Substitutions in a nanobody directed at a DUF6471 protein

The target is a DUF6471 domain-containing protein from Pseudomonadota.

Target sequence: MNEQTWNQRATNLLKSQMVLAGMSYEELIQRLAAIGVDESYKGIANKINRGTFSFVFFMQCMKALGVNEIRL

Starting nanobody, numbered sequentially along the chain: QWQLVESGGGLVQAGGSLRLSCTASGFTFSSAAIGWYRQTAGNEREWVAWISSNGFTNYADSVKGRFTISRDNAKNTVYLQMNSLKPEDTAVYYCAAILYSRSRGAIRRYWGQGTPVTVSS

A model of the two together, with the target as the first chain:
């Protein structure tokens, strides 16, 4: 499995949690900013779609979404 | 011209309670996420609690169960009810408004002036 496929898996995991929470990018950006993580719409969309975001960023998104448990 | 004004700080004994208020003017309050943050001398500002534009709340672990954030959009005001206060809660408390600008695709953050809270003995 190549790097592009793993990046796509990371994107899909984060997006699936957003869909389950009914979360728009606008609301996610506001929630991240509240805990000190500043993103623009274009920046967050690119970061998520590329699948190269850090695990720390992923954890921050889960905090903003209120997600405490994820099944892979 | 946007302004945020905090009030309700002061001196209180350990175990006591305070209610902080943050009143906003000059922007669309109902669209903003509002947070409370605190700062002690020599340290960076630490988030305490925040409330989203649609009422979702979140708290720092150190205050969970003791502090409650709420908003009254009709009064353009956010409250922080602080119960069971401890000396380590001593800080200057700031509110901040976080607004998403659709035209810029980014957030803007506006800070209040701060209200000091001292929790003694």
């Amino acid at each position: 499995m190549n790097e592009q496929t793993w990046n796509q898996r990371a994107t899909n995991l984060l997006k699936s949690q957003m869909v389950l929470a009914g979360m728009s990018y606008e609301e996610l950006i506001q929630r991240l900013a509240a805990i000190g993580v500043d993103e623009s719409y274009k920046g967050i969309a690119n970061k998520i779609n590329r699948g190269t975001f850090s695990f720390v960023f992923f954890m921050q998104c889960m905090k903003a979404l209120g997600v405490n448990e994820i099944r892979l | 011209q946007w302004q945020l004004v905090e009030s309700g700080g002061g001196l209180v004994q350990a175990g006591g309670s305070l209610r902080l208020s943050c009143t906003a003017s000059g922007f669309t309050f109902s669209s903003a996420a509002i947070g409370w943050y605190r700062q002690t001398a020599g340290n960076e500002r630490e988030w305490v609690a925040w409330i989203s534009s649609n009422g979702f709340t979140n708290y720092a672990d150190s205050v969970k169960g003791r502090f409650t954030i709420s908003r009254d959009n009709a009064k353009n005001t956010v409250y922080l009810q602080m119960n069971s206060l401890k000396p380590e809660d001593t800080a200057v408390y700031y509110c901040a408004a976080i607004l998403y600008s659709r035209s810029r695709g980014a957030i803007r953050r506006y800070w209040g002036q701060g209200t000091p809270v001292t929790v003694s003995s």

Every structure and binding outcome here is a prediction, with no measured affinity behind it.

The first trial, A33T/N54S, comes out ahead of the starting design in the prediction. In CDR1, the binder's alanine only grazes target Q30, whereas threonine offers a hydroxyl and hydrogen bonds to it. In CDR2, S54 stays at the margin, near target R31. The new bond is the likelier cause, although the substitutions arrive together. Both enter the template, the best design so far, on which each trial builds.

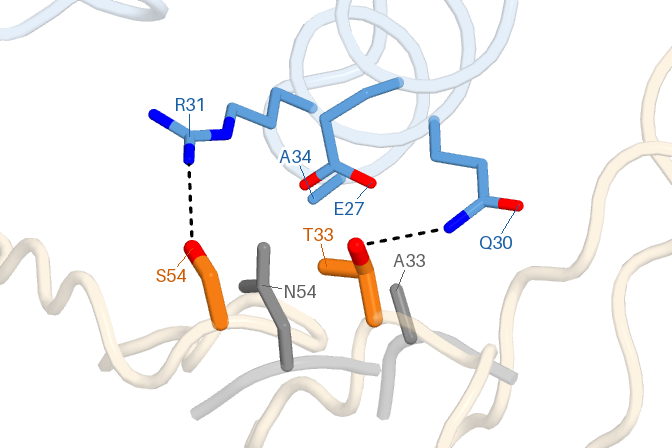
A33T/N54S beside target E27, Q30, R31 and A34, with old side chains gray, new ones orange and target residues blue. Each close-up shows one of several predicted models, with close polar atoms joined by dashes; the text counts only contacts that most of the models share.

T33A/S53K/Y100F is level with the template in the prediction and is not adopted. Alanine gives up the hydrogen bond to target Q30, and K53 in CDR2 only brushes target E27 and Q30. In CDR3, phenylalanine covers target E26, I29, Q30 and Y41 as tyrosine does, suggesting that the ring matters more than its hydroxyl.

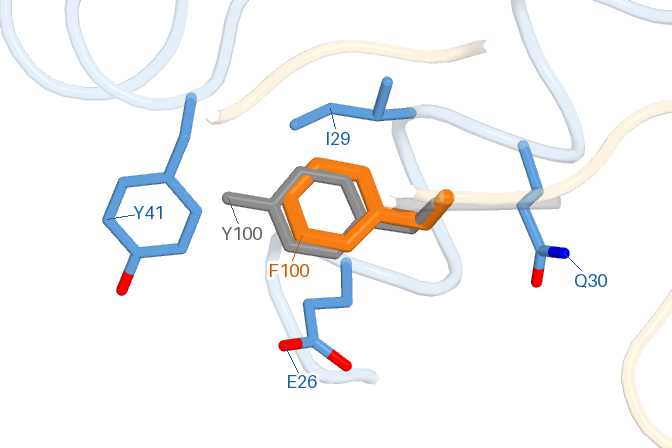
Y100F among target E26, I29, Q30 and Y41.

F56M/R109N is predicted to weaken binding greatly, and the variant cannot be placed reliably on the target. In the template, F56 of CDR2 rests against target R31 and G66, while R109 of CDR3 bonds to the backbone of target A33 and forms a salt bridge with target D38. Methionine lacks the flat ring, and asparagine the reach and charge; either loss could be responsible.

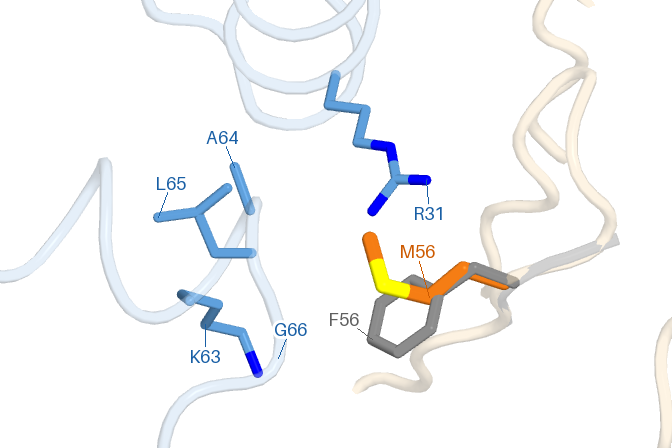
F56M laid onto the template's pose, near target R31, K63 and G66.

With T33A/Y100F/I107V, predicted binding is about unchanged, and the template stands. Valine in CDR3 is smaller than isoleucine but similarly branched, and it still meets target I29, Q30 and A33. F100 preserves the ring contacts, while the binder's position 33 again loses its bond to target Q30.

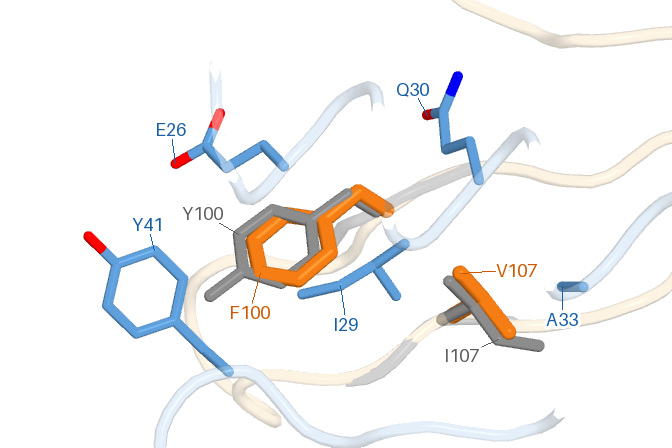
Y100F/I107V against target E26, I29, Q30, A33 and Y41.

T33A/R104S comes out behind in the prediction. Alanine lies against target Q30 without the threonine's hydrogen bond, and Q30 also loses its bond to the binder's Y100 backbone, though it gains one to I98. Position 104 in CDR3 has no lasting contact as either arginine or serine, so the contacts leave its contribution unexplained.

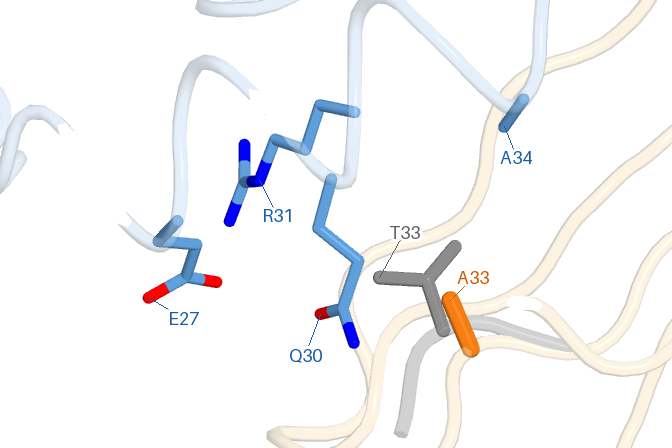
T33A near target E27, Q30, R31 and A34.

N58W/R109K is predicted to weaken binding. N58 in CDR2 hydrogen bonds to the side chain and backbone of target K63, which the bulky tryptophan merely skims. Lysine keeps the charge at 109 but loses the links to target D38 and the target A33 backbone, suggesting that they depend on arginine's longer, forked side chain. New bonds from binder S52 and S54 to target E27 do not make up the difference.

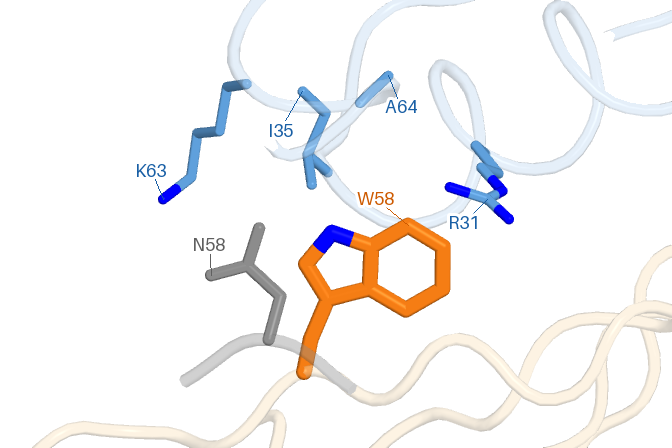
N58W beside target R31, I35, K63 and A64.

The prediction puts T33A/S54N/I98L behind the template. I98 in CDR3 fits against target Q30, A33 and A34. Leucine, branched farther from the backbone, keeps only A34 of these side-chain contacts, though its backbone bonds to Q30. The bonds from binder S31, T33 and Y100 to target Q30 disappear, and N54 remains peripheral. A poorer fit around Q30 is a plausible cause.

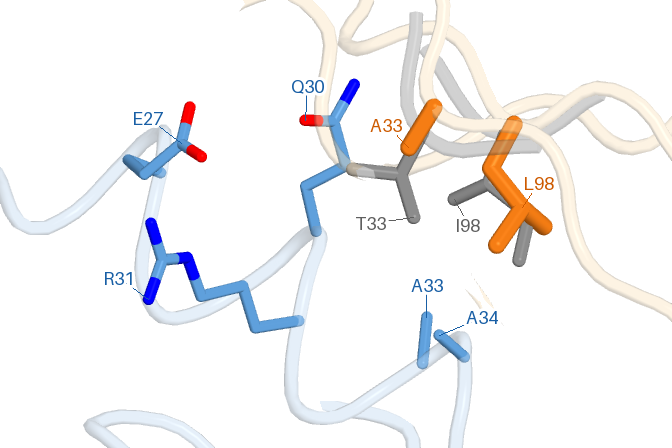
I98L and T33A around target Q30, A33 and A34.

G105A/R109G comes out far behind in the prediction, with no dependable binding geometry. G105 in CDR3 normally makes a backbone-to-backbone hydrogen bond with target Y41, and alanine may restrict the loop there. Glycine at 109 removes the entire side chain that holds target A33 and D38. The two effects cannot be separated.

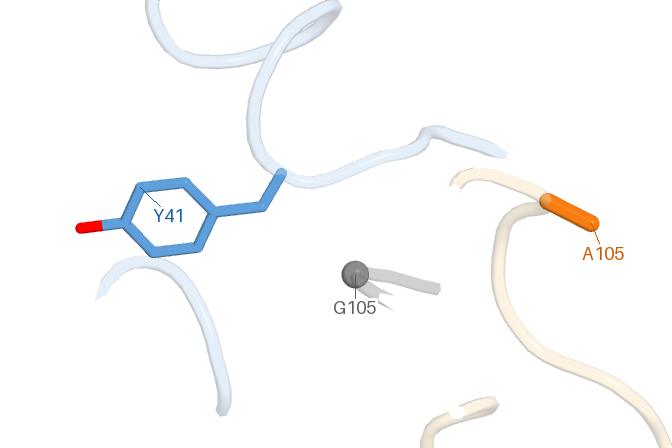
G105A laid onto the template's pose, next to target Y41.

For I98T/I107M, predicted binding is much weaker, and the variant's position on the target is uncertain. The two isoleucines together cover target I29, Q30, A33 and A34, a largely nonpolar stretch of helix. Threonine is smaller and more polar, and methionine longer and more flexible, so either might spoil that fit.

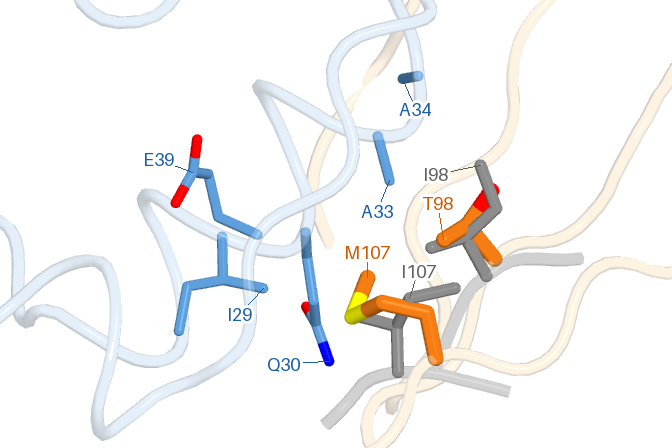
I98T/I107M with target I29, Q30, A33, A34 and E39.

T33V/R109N falls far behind in the prediction and yields no trustworthy complex. Valine has threonine's shape but no hydroxyl for target Q30, and asparagine cannot form a salt bridge with target D38. R109N has now accompanied large losses with different partners, which casts suspicion on it without isolating it.

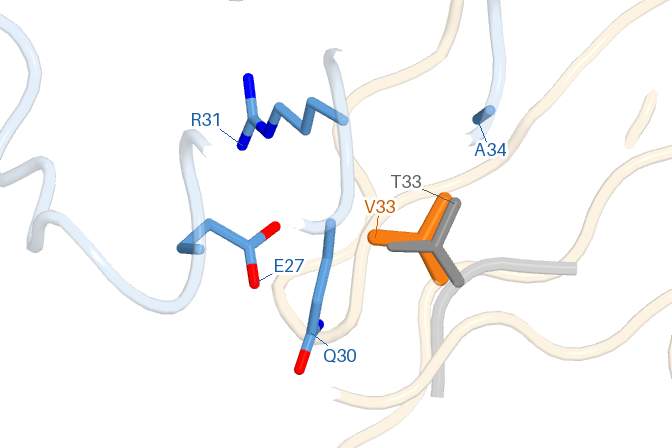
T33V near target E27, Q30, R31 and A34.

Y100F/I107V is predicted to strengthen binding, and both substitutions join the template. The trimmed side chains keep their predecessors' contacts around target I29 and Q30, and binder R109 now also lies against target A33, perhaps reflecting a closer fit. The same pair gave no gain when combined with T33A. That comparison isolates the binder's T33 as beneficial, probably through its bond to target Q30.

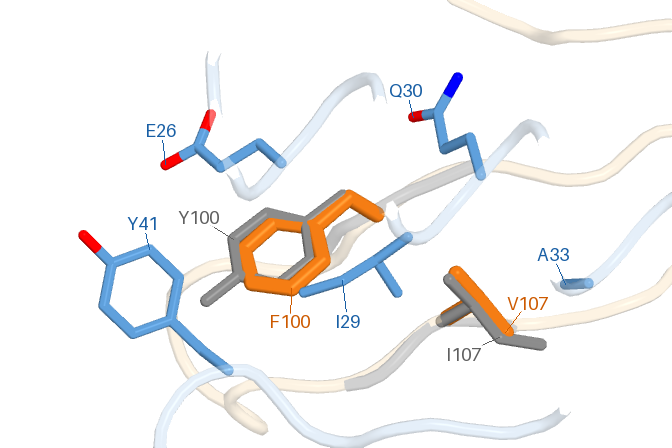
Y100F/I107V beside target E26, I29, Q30, A33 and Y41.

S53K/T57P/A106R comes out ahead in the prediction, and all three are carried forward. Longer side chains turn glancing contacts into fuller ones: K53 settles against target E27, and R106 in CDR3 against target S40, although binder F56 loses its contact with target R31. Positive charge may suit the acidic surroundings, but no new salt bridge appears. Position 57 has no steady contact before or after; proline might stiffen CDR2. No single substitution can take the credit.

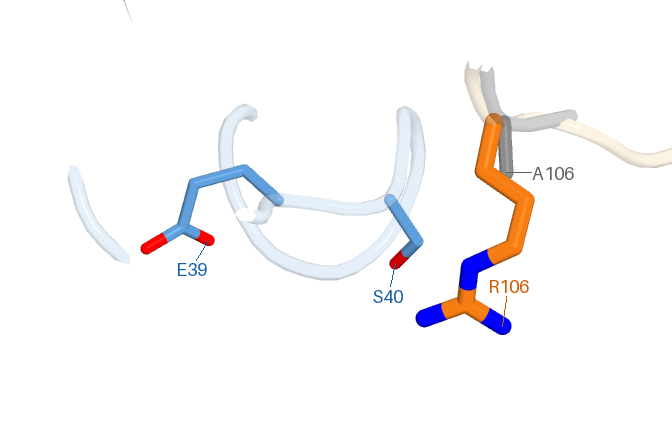
A106R beside target E39 and S40.

S54L/L99I/G105R is predicted to weaken binding sharply. L54 loses the serine's faint contact with target R31, and position 99 in CDR3 still only grazes target Q30. R105 keeps the backbone bond to target Y41 and even adds contact with that residue. These contacts do not explain so large a loss; strain in CDR3 or an exposed leucine is possible.

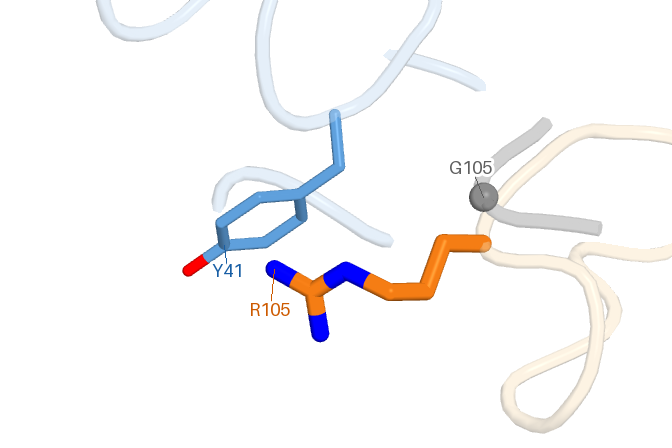
G105R next to target Y41.

I98L/L99W comes out behind in the prediction. Leucine again loses the side-chain contact with target Q30, and binder R109 no longer lies against target A33. Tryptophan adds bulk at 99 without engaging the target further. Both trials containing I98L thus point toward isoleucine's shape, though neither tests it alone.

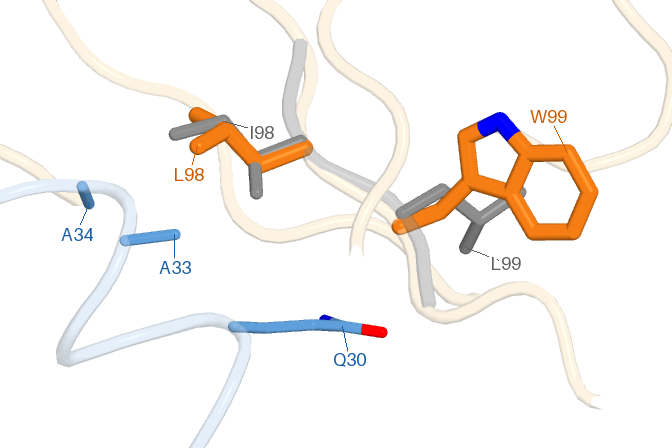
I98L/L99W by target Q30, A33 and A34.

With T33A/N58Q/R108I, the design drops far behind in the prediction. Glutamine, one carbon longer than asparagine, keeps the bond to the backbone of target K63 but loses the one to its side chain. Target Q30 loses its bonds to binder T33 and the F100 backbone. Position 108 in CDR3 has no stable contact in either form, so the lost polar links are the most visible explanation.

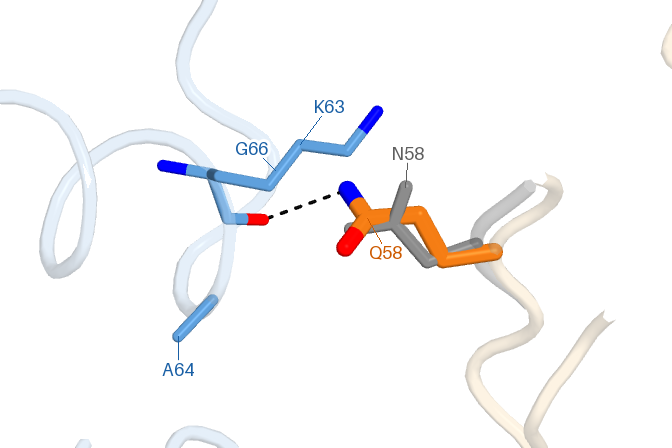
N58Q near target K63, A64 and G66.

N58E/I98N is predicted to weaken binding greatly. Glutamate forms a salt bridge with target K63, but at the price of asparagine's hydrogen bonds. The polar N98 retains target A34 and lets go of Q30 and A33. A complementary charge pair appears insufficient to offset these losses.

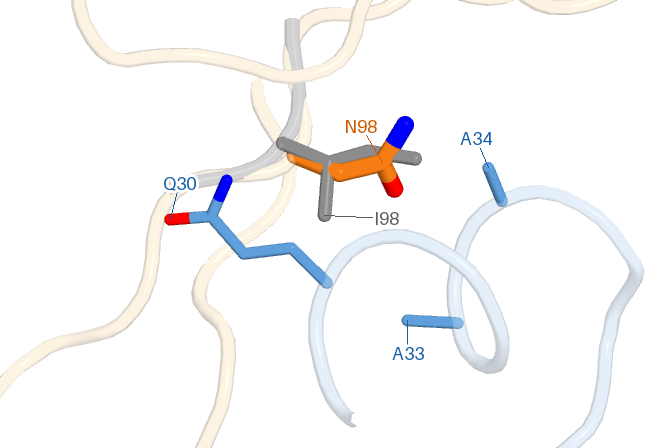
I98N against target Q30, A33 and A34.

The prediction places F100W/G105F behind the template. Tryptophan reproduces the contacts of F100, while F105 leans on target Y41 and forfeits the backbone bond to it. Binder R102 also loses its salt bridge with target E26, suggesting that the added bulk displaces part of CDR3.

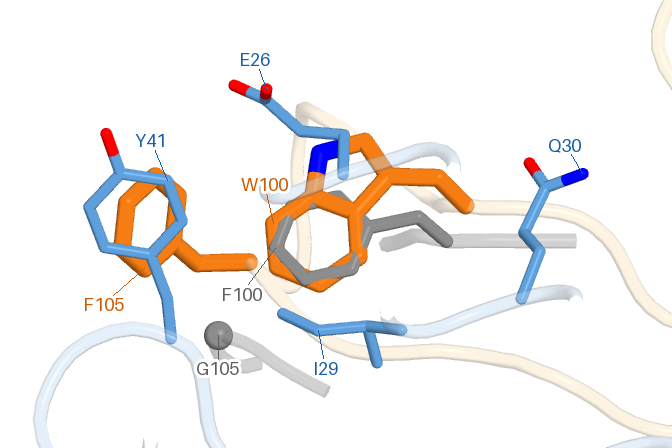
F100W/G105F among target E26, I29, Q30 and Y41.

T33P/R109Q comes out far behind in the prediction, without a credible bound arrangement. Proline cannot supply the hydroxyl for target Q30 and may distort CDR1, while neutral glutamine cannot replace the charge that pairs with target D38.

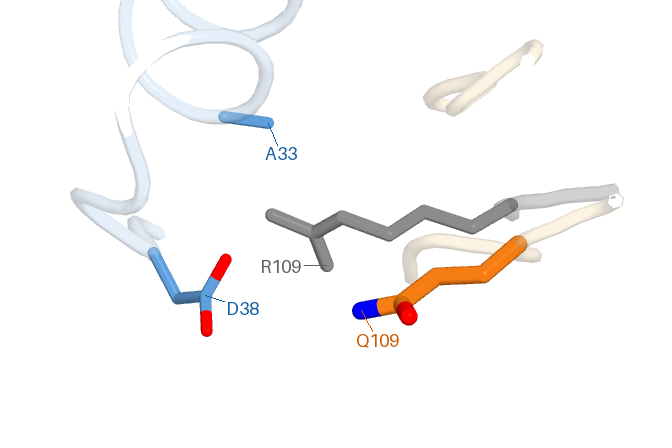
R109Q laid onto the template's pose, near target A33 and D38.

T33Y/K53N is predicted to weaken binding severely, and its placement is also unreliable. Tyrosine may be too large for the space that threonine occupies beside target Q30, and asparagine lacks the length and charge that lysine presents to target E27.

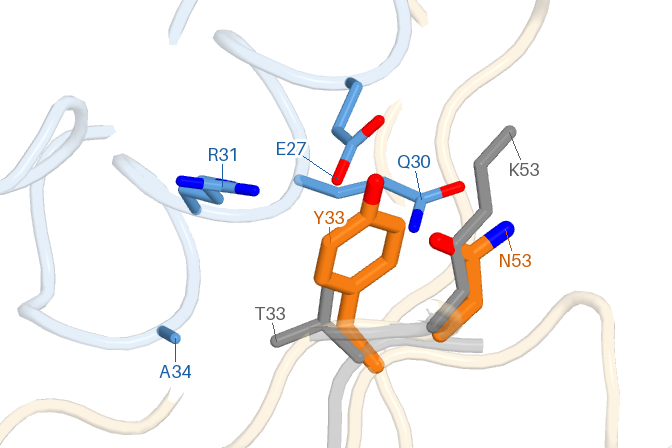
T33Y/K53N laid onto the template's pose, by target E27, Q30, R31 and A34.

The best design overall carries A33T/S53K/N54S/T57P/Y100F/A106R/I107V. It comes out far ahead of the starting nanobody in the prediction, and its interface is modelled with moderate confidence.

Final sequence: QWQLVESGGGLVQAGGSLRLSCTASGFTFSSATIGWYRQTAGNEREWVAWISKSGFPNYADSVKGRFTISRDNAKNTVYLQMNSLKPEDTAVYYCAAILFSRSRGRVRRYWGQGTPVTVSS

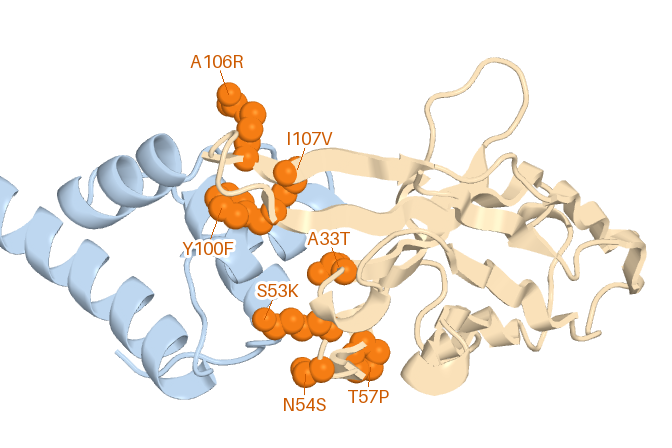
The final complex, with the target pale blue, the binder pale orange and side chains that differ from the start as orange spheres.

The predictions favor a binder that covers the target helix from E26 to A34 with closely fitting nonpolar side chains: isoleucine at 98, phenylalanine at 100 and a compact branched residue such as valine at 107. Within that patch, target Q30 is best served by hydrogen bonds from the binder's backbone and from a small hydroxyl-bearing threonine at 33, the one choice supported by an isolated comparison. Binder Y37, W47 and W50 add contacts around target A34 and I35 but remain untested.

Around this core, the predictions favor arginine at 109 for target D38 and the target A33 backbone, asparagine at 58 for target K63, and glycine at 105 beside target Y41, with binder R102 left paired to target E26. Long basic residues at 53 and 106 appear to suit the rim. Replacing R109 is the clearest thing to avoid, since every variant lacking it falls behind, even with lysine. Replacing N58 or I98, adding a side chain at 105, or putting tyrosine or proline at 33 also accompanies weaker predicted binding, although each of these warnings rests on substitutions made in combination.